# A nanobody against a DUF3310 domain-containing protein

The target is a DUF3310 domain-containing protein from Caudoviricetes.

Target sequence: MTDHDAVNHPRHYTSHPSGVECLQITRLLSFDAGNAVKYVWRTDLKNGLEDLDKARFYLADHLREIGQYATMPTRAIVLLDLVARAEVELHGRGHYRPRFFRAMVLGDTAAAHLIVNTHLEEIQP

Starting nanobody, numbered sequentially along the chain: EVQLVESGGGLVQAGGSLRLSCVASGIIDDDNFMAWYRQPPGNERDWVATIHSKKTEYADSVKGRFTVSRDNAKNTLYLQMNSLEPEDTATYYCWDIDYWIWGQGTLVTVSS

Structure prediction before any mutation:
Amino acid sequence: MTDHDAVNHPRHYTSHPSGVECLQITRLLSFDAGNAVKYVWRTDLKNGLEDLDKARFYLADHLREIGQYATMPTRAIVLLDLVARAEVELHGRGHYRPRFFRAMVLGDTAAAHLIVNTHLEEIQP
Amino acid sequence: EVQLVESGGGLVQAGGSLRLSCVASGIIDDDNFMAWYRQPPGNERDWVATIHSKKTEYADSVKGRFTVSRDNAKNTLYLQMNSLEPEDTATYYCWDIDYWIWGQGTLVTVSS
């Protein structure tokens, strides 16, 4: 039962309007960068604040322990760009999600952290 | 197609000041995430400062010396650089994440 709880969550973790799957990207990244991508990816209405707070934690940890830039293999850059373009189509270019994915195309965890933190502050006045 | 054009670079003595401008051909407003980056000769491009809404962030190496600001009526981003040091020598680039574009850069040379 518990080892296959995929019935409740399979589409949240494996599908995106771009056709890209989250694991295709996160397996190419460092632990902190991969987790930040994962948690922004899976935001939903029930757990959106908690997931964004987790993404913020991993971005801050990367900034503190590694530095501003995450190493971004070419394959991850291509896949993140596809995701970001689809996010622009869905939400518009000024939404926090396409902004986040575009920052990660550059590997710029400082910009990504500011984007996520700013959104968290906007929804928690 | 939006374009960004940086200007204001030049040769300056250590301790001096410069103000860089980045003019956008499209509309920018408080919601745009914009940033300054710099590329020292022979090195990778480094983040300098970011502005979004009323929030600004600075790299530790420039904090207290550089100030980023924006004039939305003129579609212009500014970088005021004070107390310049030879280590600040670089090509400075304007970046807009929402339009996904860079400018051509403007060279700042700080002589000792």
């Amino acid at each position: 039962m518990t080892d296959h709880d995929a019935v409740n969550h399979p589409r949240h973790y494996t599908s995106h309007p771009s056709g890209v799957e989250c694991l295709q990207i996160t397996r190419l990244l460092s632990f902190d960068a991969g987790n930040a991508v994962k948690y922004v990816w899976r935001t939903d209405l029930k757990n959106g604040l908690e997931d964004l707070d987790k993404a913020r934690f991993y971005l801050a940890d990367h900034l503190r322990e590694i530095g501003q830039y995450a190493t971004m293999p070419t394959r991850a850059i291509v896949l993140l760009d596809l995701v970001a373009r689809a996010e622009v189509e869905l939400h518009g270019r000024g939404h926090y999600r396409p902004r986040f994915f575009r920052a990660m195309v550059l590997g710029d965890t400082a910009a990504a952290h500011l984007i996520v933190n700013t959104h968290l502050e906007e929804i928690q006045p | 197609e939006v374009q960004l054009v940086e200007s204001g670079g030049g040769l300056v003595q250590a301790g001096g000041s410069l103000r860089l401008s980045c003019v956008a051909s499209g509309i920018i407003d408080d919601d745009n995430f914009m940033a300054w980056y710099r590329q020292p000769p022979g090195n990778e491009r480094d983040w300098v400062a970011t502005i979004h809404s009323k929030k600004t962030e600075y790299a530790d190496s420039v904090k207290g010396r550089f100030t980023v600001s924006r004039d939305n009526a003129k579609n212009t981003l500014y970088l005021q650089m004070n107390s310049l040091e030879p280590e600040d020598t670089a090509t400075y680039y304007c970046w807009d994440i929402d339009y996904w574009i860079w400018g051509q850069g403007t060279l700042v040379t700080v002589s000792s």

Every structure here is a model, and every statement about binding comes from a computed assessment of the interface rather than a measurement.

## CDR3 and CDR2

The binder's Ile97, in CDR3, rests against the target's Arg99, Arg102 and Ala103, and makes a backbone hydrogen bond with Arg102. What happens when I97Q puts a polar side chain there? The swap is expected to hurt, and the starting sequence remains the working design. The variant cannot be placed reliably on the target, so its contacts are unknown. Glutamine's amide may be a poor match for alanine and the hydrocarbon stems of arginines.

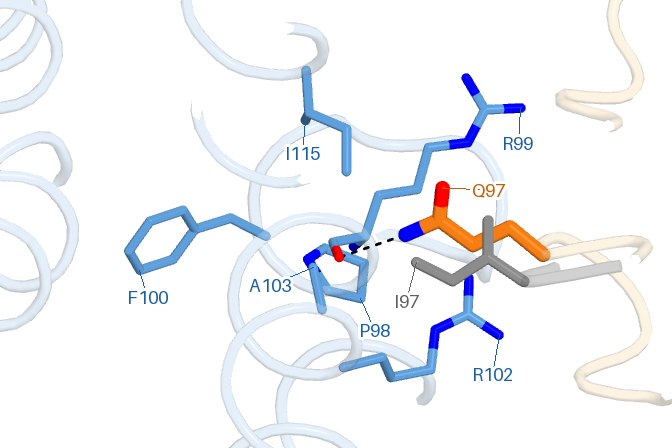
I97Q beside target Arg99, Arg102 and Ala103, with the old side chain in gray, the new one in orange and target residues in blue. Each close-up shows one of several predicted models, with close polar atoms joined by dashes; some don't hold up in repeat predictions, and the text doesn't count them.

Ser53, in the binder's CDR2, has no consistent contact with the target. What does the long, positive side chain of S53R do? The modelled interface improves, and this becomes the working design. Arg53 forms a salt bridge with the target's Glu122, which serine was probably too short to reach. The binder's Asp31 also gains a salt bridge with target Arg99.

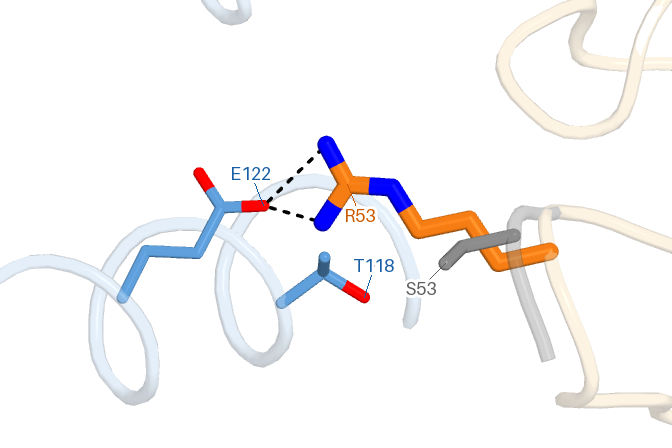
S53R with target Thr118 and Glu122.

Nearby, the binder's Lys55 forms a salt bridge with target Glu121. Does K55R, exchanging one positive group for another, make a difference? The prediction is about level, so lysine stays. Arginine keeps the bridge and adds packing against target Thr118, but either long, basic side chain seems to serve the glutamate.

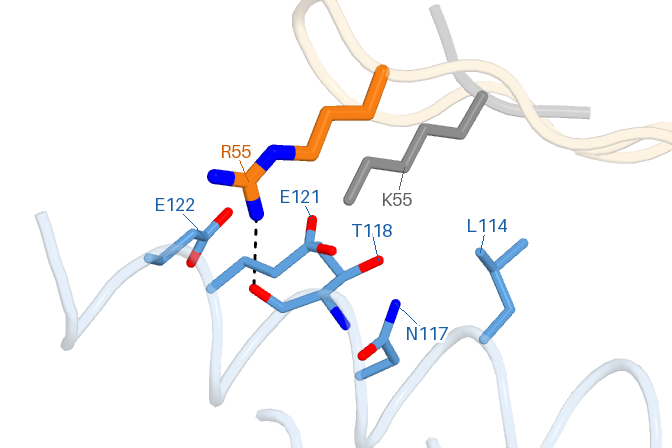
K55R with target Leu114, Thr118 and Glu121.

Back in CDR3, how does I97L fare where the binder's isoleucine lies against target Arg99, Arg102 and Ala103? The modelled interface holds steady, and isoleucine is retained. Leucine loses Ala103 but keeps both arginines and the backbone bond to Arg102. With the same size and nonpolar character, it plausibly fills much the same space.

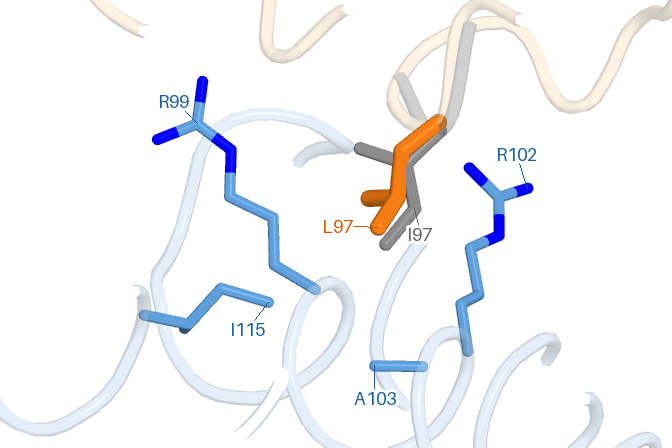
I97L with target Arg99, Arg102 and Ala103.

## CDR1 and CDR2

The binder's Asp31, in CDR1, holds target Arg99 through a backbone hydrogen bond and a salt bridge. What follows when D31N removes the charge? The swap is computed to be roughly neutral and is not carried forward. Asn31 keeps the backbone bond and loses the bridge, while several framework contacts rearrange. This salt bridge therefore appears dispensable, at least when a small polar residue takes over.

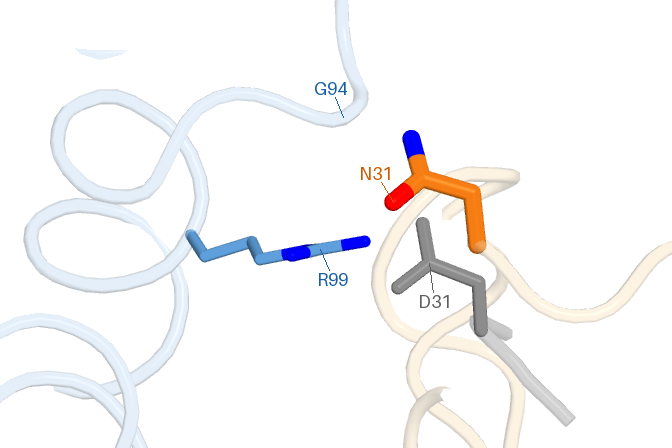
D31N with target Gly94 and Arg99.

The same question applies to the binder's Lys55, paired with target Glu121: how does the uncharged K55Q compare? It scores about the same as the working design, which keeps its lysine. Glutamine hydrogen bonds to the target's Thr118 and Glu121 and lies against Leu114. Together these contacts may make up for the missing charge pair.

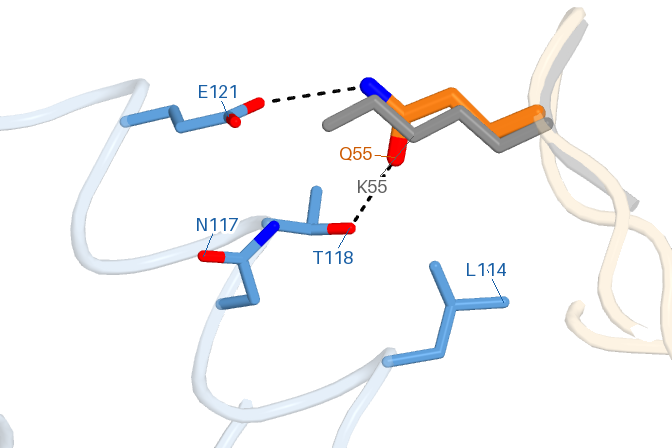
K55Q with target Leu114, Thr118 and Glu121.

## The base of CDR3 and the CDR2 loop

The binder's Trp95, at the start of CDR3, leans on target Leu106. What comes of shrinking the ring with W95F? The result is a large predicted gain, and the swap joins the working design. Phe95 still meets Leu106, and the binder's Phe33 now touches target Thr118. So modest a change in contacts does not explain the size of the gain, though a smaller ring might let the surfaces settle together more comfortably.

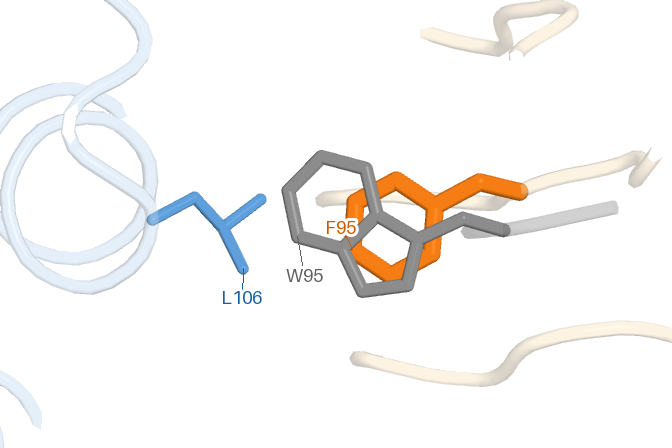
W95F with target Leu106.

With Phe95 in place, the binder's Lys55 still pairs with target Glu121. Does K55R behave differently in this setting? The prediction again shows little change, and lysine remains. Arg55 makes the same salt bridge, while the binder's Arg45 loses a backbone hydrogen bond to target Tyr69. The two basic residues look interchangeable here.

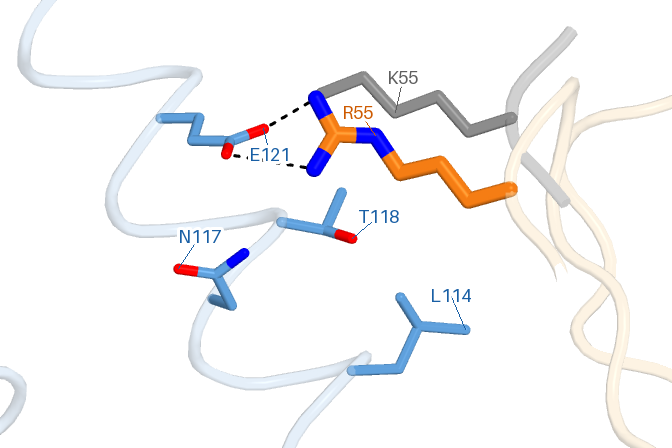
K55R in the design containing Phe95, with target Thr118 and Glu121.

In the working design, CDR2's His52 only grazes the target's Arg99, Thr118 and Glu122. What does H52F do with that space? The swap is expected to help and is carried forward. Phe52 packs against target Arg99, Leu114 and Thr118, a surface whose hydrocarbon parts probably suit the larger, nonpolar ring. Neighboring binder residues adjust: Phe33 trades target Arg99 and Thr118 for Ala111, Lys55 gains a hydrogen bond to Thr118, and Arg53 now sits near the like-charged Arg99.

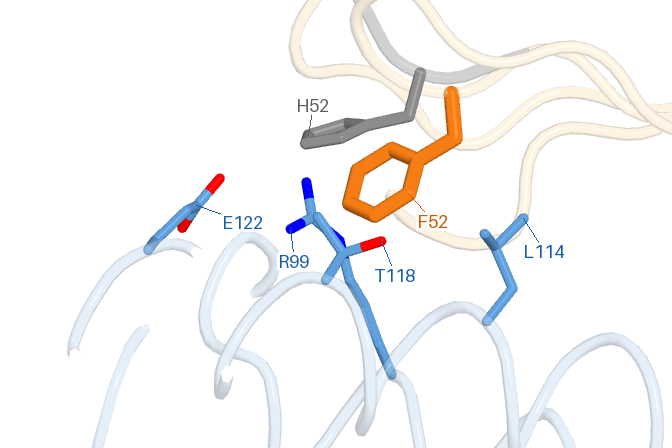
H52F with target Arg99, Leu114, Thr118 and Glu122.

## The face of the target helices

The binder's Ile97 still covers target Arg99, Arg102 and Ala103. How much does it matter when I97V removes a single carbon? The modelled interface deteriorates sharply, so isoleucine stays. Valine merely brushes Arg102, and other contacts go too, including the Asp31 salt bridge and the packing of binder Phe52 on target Leu114. Taken with the leucine and glutamine trials, this suggests that the site needs both nonpolar character and enough length.

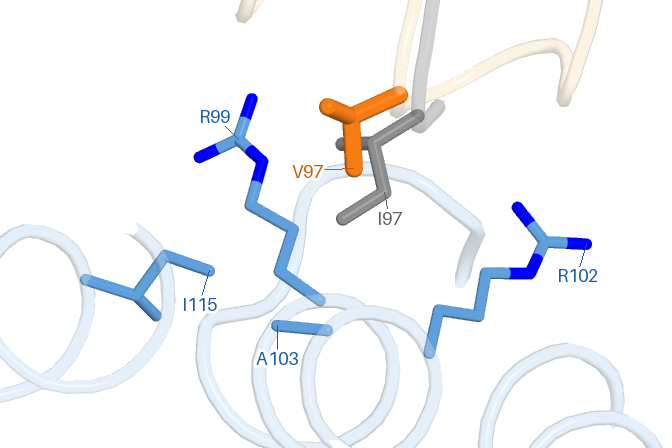
I97V with target Arg99, Arg102 and Ala103.

Phe33, in the binder's CDR1, sits on a hydrophobic patch made of the target's Ala111, Leu114 and Ile115. How does the flexible side chain of F33M compare? It scores below the working design and is set aside. Methionine keeps Ala111 and Ile115 but loses Leu114. A broad, rigid ring probably spans this patch better than a narrow chain does.

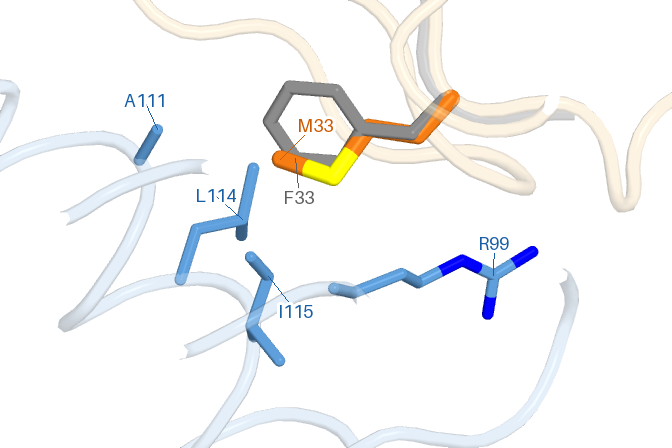
F33M with target Ala111, Leu114 and Ile115.

## Charged positions across the loops

In CDR3, the binder's Asp98 packs against target Arg93, forms a salt bridge with Arg99 and makes a backbone hydrogen bond with Arg102. What happens when D98R reverses its charge? There is a large predicted loss, and aspartate is kept. No dependable binding pose emerges for the variant. Repulsion is the likely cause, since a positive side chain would sit among the target's arginines, although the extra bulk could also contribute.

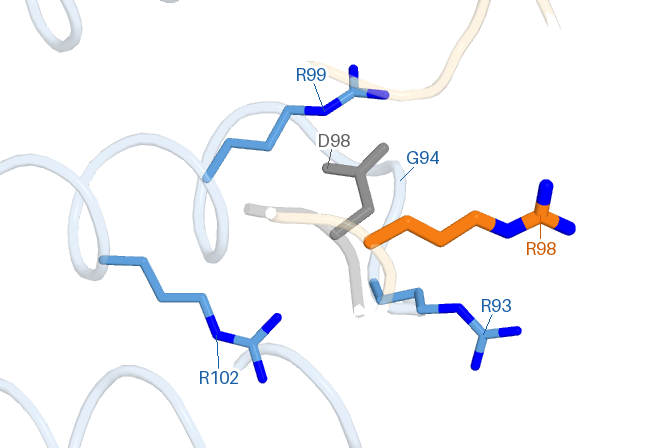
D98R, laid onto the earlier design's pose, with target Arg93, Arg99 and Arg102.

The binder's Asp31 retains its backbone bond and salt bridge to target Arg99. What does a large aromatic residue do here, in D31W? The swap is computed to be unfavorable and is dropped. Trp31 keeps only the backbone bond, and binder Lys55 loses its hydrogen bond to target Thr118. Because asparagine gave up the salt bridge at no clear cost in an earlier design, tryptophan's bulk or hydrophobicity is a likelier explanation than the lost charge alone.

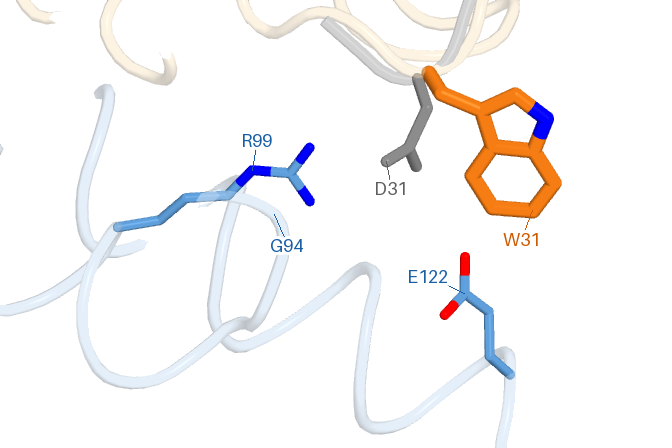
D31W with target Gly94, Arg99 and Glu122.

The binder's Lys55 now has a hydrogen bond to target Thr118 as well as its bridge to Glu121. What is the effect of a short polar side chain, as in K55S? The modelled interface deteriorates, leaving the working design unchanged. Serine loses both interactions and makes only glancing contact with target Leu114. Unlike glutamine, it appears too short to reach the polar partners.

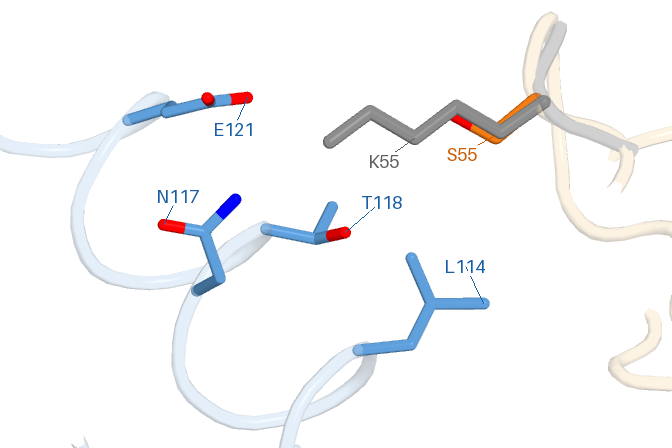
K55S with target Leu114, Thr118 and Glu121.

Tyrosine offers more length and a hydroxyl group. How does K55Y fare in place of the binder's lysine, with its bonds to target Thr118 and Glu121? This swap is expected to hurt and is not adopted. The ring rests on Thr118 but makes no bond to Glu121. Lysine, arginine and glutamine all engage that glutamate, which suggests that a flexible side chain able to donate a hydrogen bond to it is what counts.

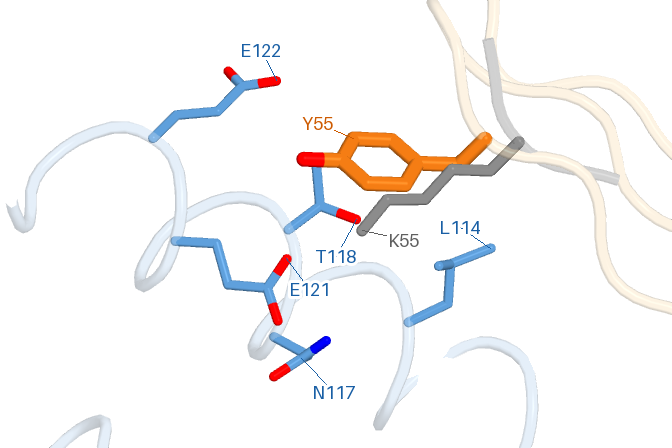
K55Y with target Leu114, Thr118 and Glu121.

The binder's Arg53 bridges to target Glu122 but also lies close to the positive target Arg99. How does the balance shift with the neutral R53N? The variant scores far below the working design, so arginine stays. Asparagine hardly reaches the target's Thr118 and Glu122, and the binder's Asp31 loses its bridge to Arg99. Pairing with Glu122 seems to be worth more than any relief from repulsion.

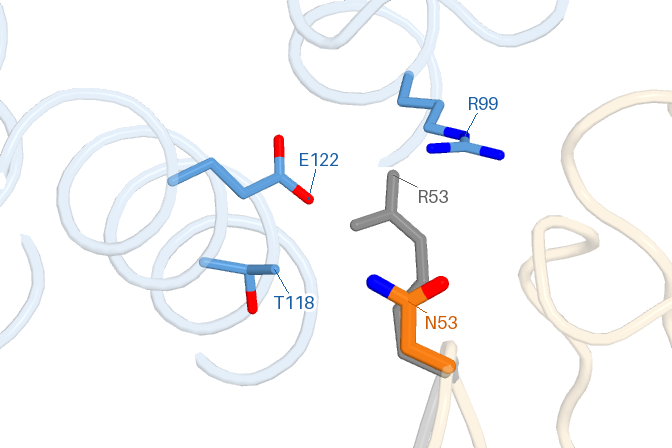
R53N with target Arg99, Thr118 and Glu122.

R53S restores the binder's original serine where arginine pairs with target Glu122 and neighbors Arg99. Does that position still matter once Phe52 and Phe95 are present? The reversal brings a predicted loss, and Arg53 is retained. Serine again finds no lasting contact, and the Asp31 bridge disappears, mirroring the earlier S53R trial and supporting a role for the Glu122 pairing. The contacts do not explain why asparagine costs more than serine.

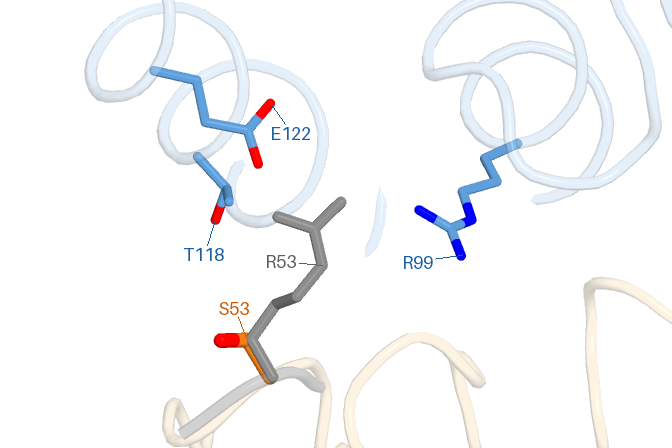
R53S with target Arg99, Thr118 and Glu122.

## The whole interface

The best design overall carries H52F+S53R+W95F. It scores far above the starting nanobody, and its interface is predicted with confidence.

Final sequence: EVQLVESGGGLVQAGGSLRLSCVASGIIDDDNFMAWYRQPPGNERDWVATIFRKKTEYADSVKGRFTVSRDNAKNTLYLQMNSLEPEDTATYYCFDIDYWIWGQGTLVTVSS

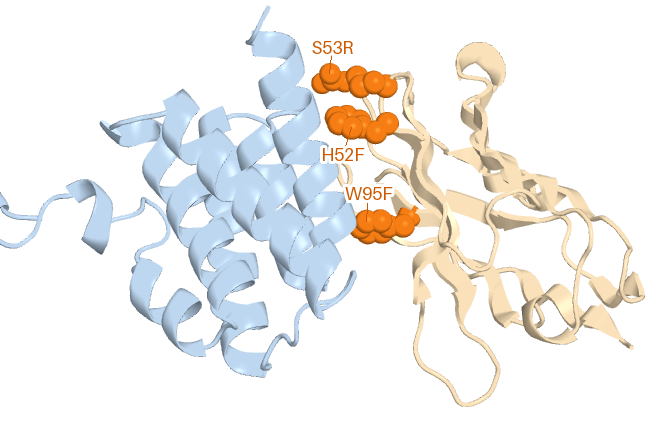
The whole final complex, with the target in pale blue, the binder in pale orange and the side chains that differ from the start as orange spheres.

What does this target want from a binder? Over the nonpolar parts of its helices, the predictions favor closely fitted hydrophobic side chains: phenylalanine at binder position 33 for target Ala111, Leu114 and Ile115, phenylalanine at 52 for Arg99, Leu114 and Thr118, and phenylalanine rather than tryptophan at 95 for Leu106. Binder position 97 calls for isoleucine or leucine against target Arg99 and Arg102.

Around that core, the predictions favor polar groups matched to the target's charges. Aspartate at binder position 98 faces the target's arginines, arginine at 53 reaches Glu122, and lysine, arginine or glutamine at 55 engages Glu121. Position 31 accepts aspartate or asparagine beside target Arg99. The binder's Tyr37, Trp47, Glu57, Tyr99, Trp100 and Trp102 also touch the target, but their preferences are untested.

The predictions argue against arginine at binder position 98, valine or glutamine at 97, methionine at 33, tryptophan at 31, and side chains at 53 or 55 that fail to engage the target's glutamates.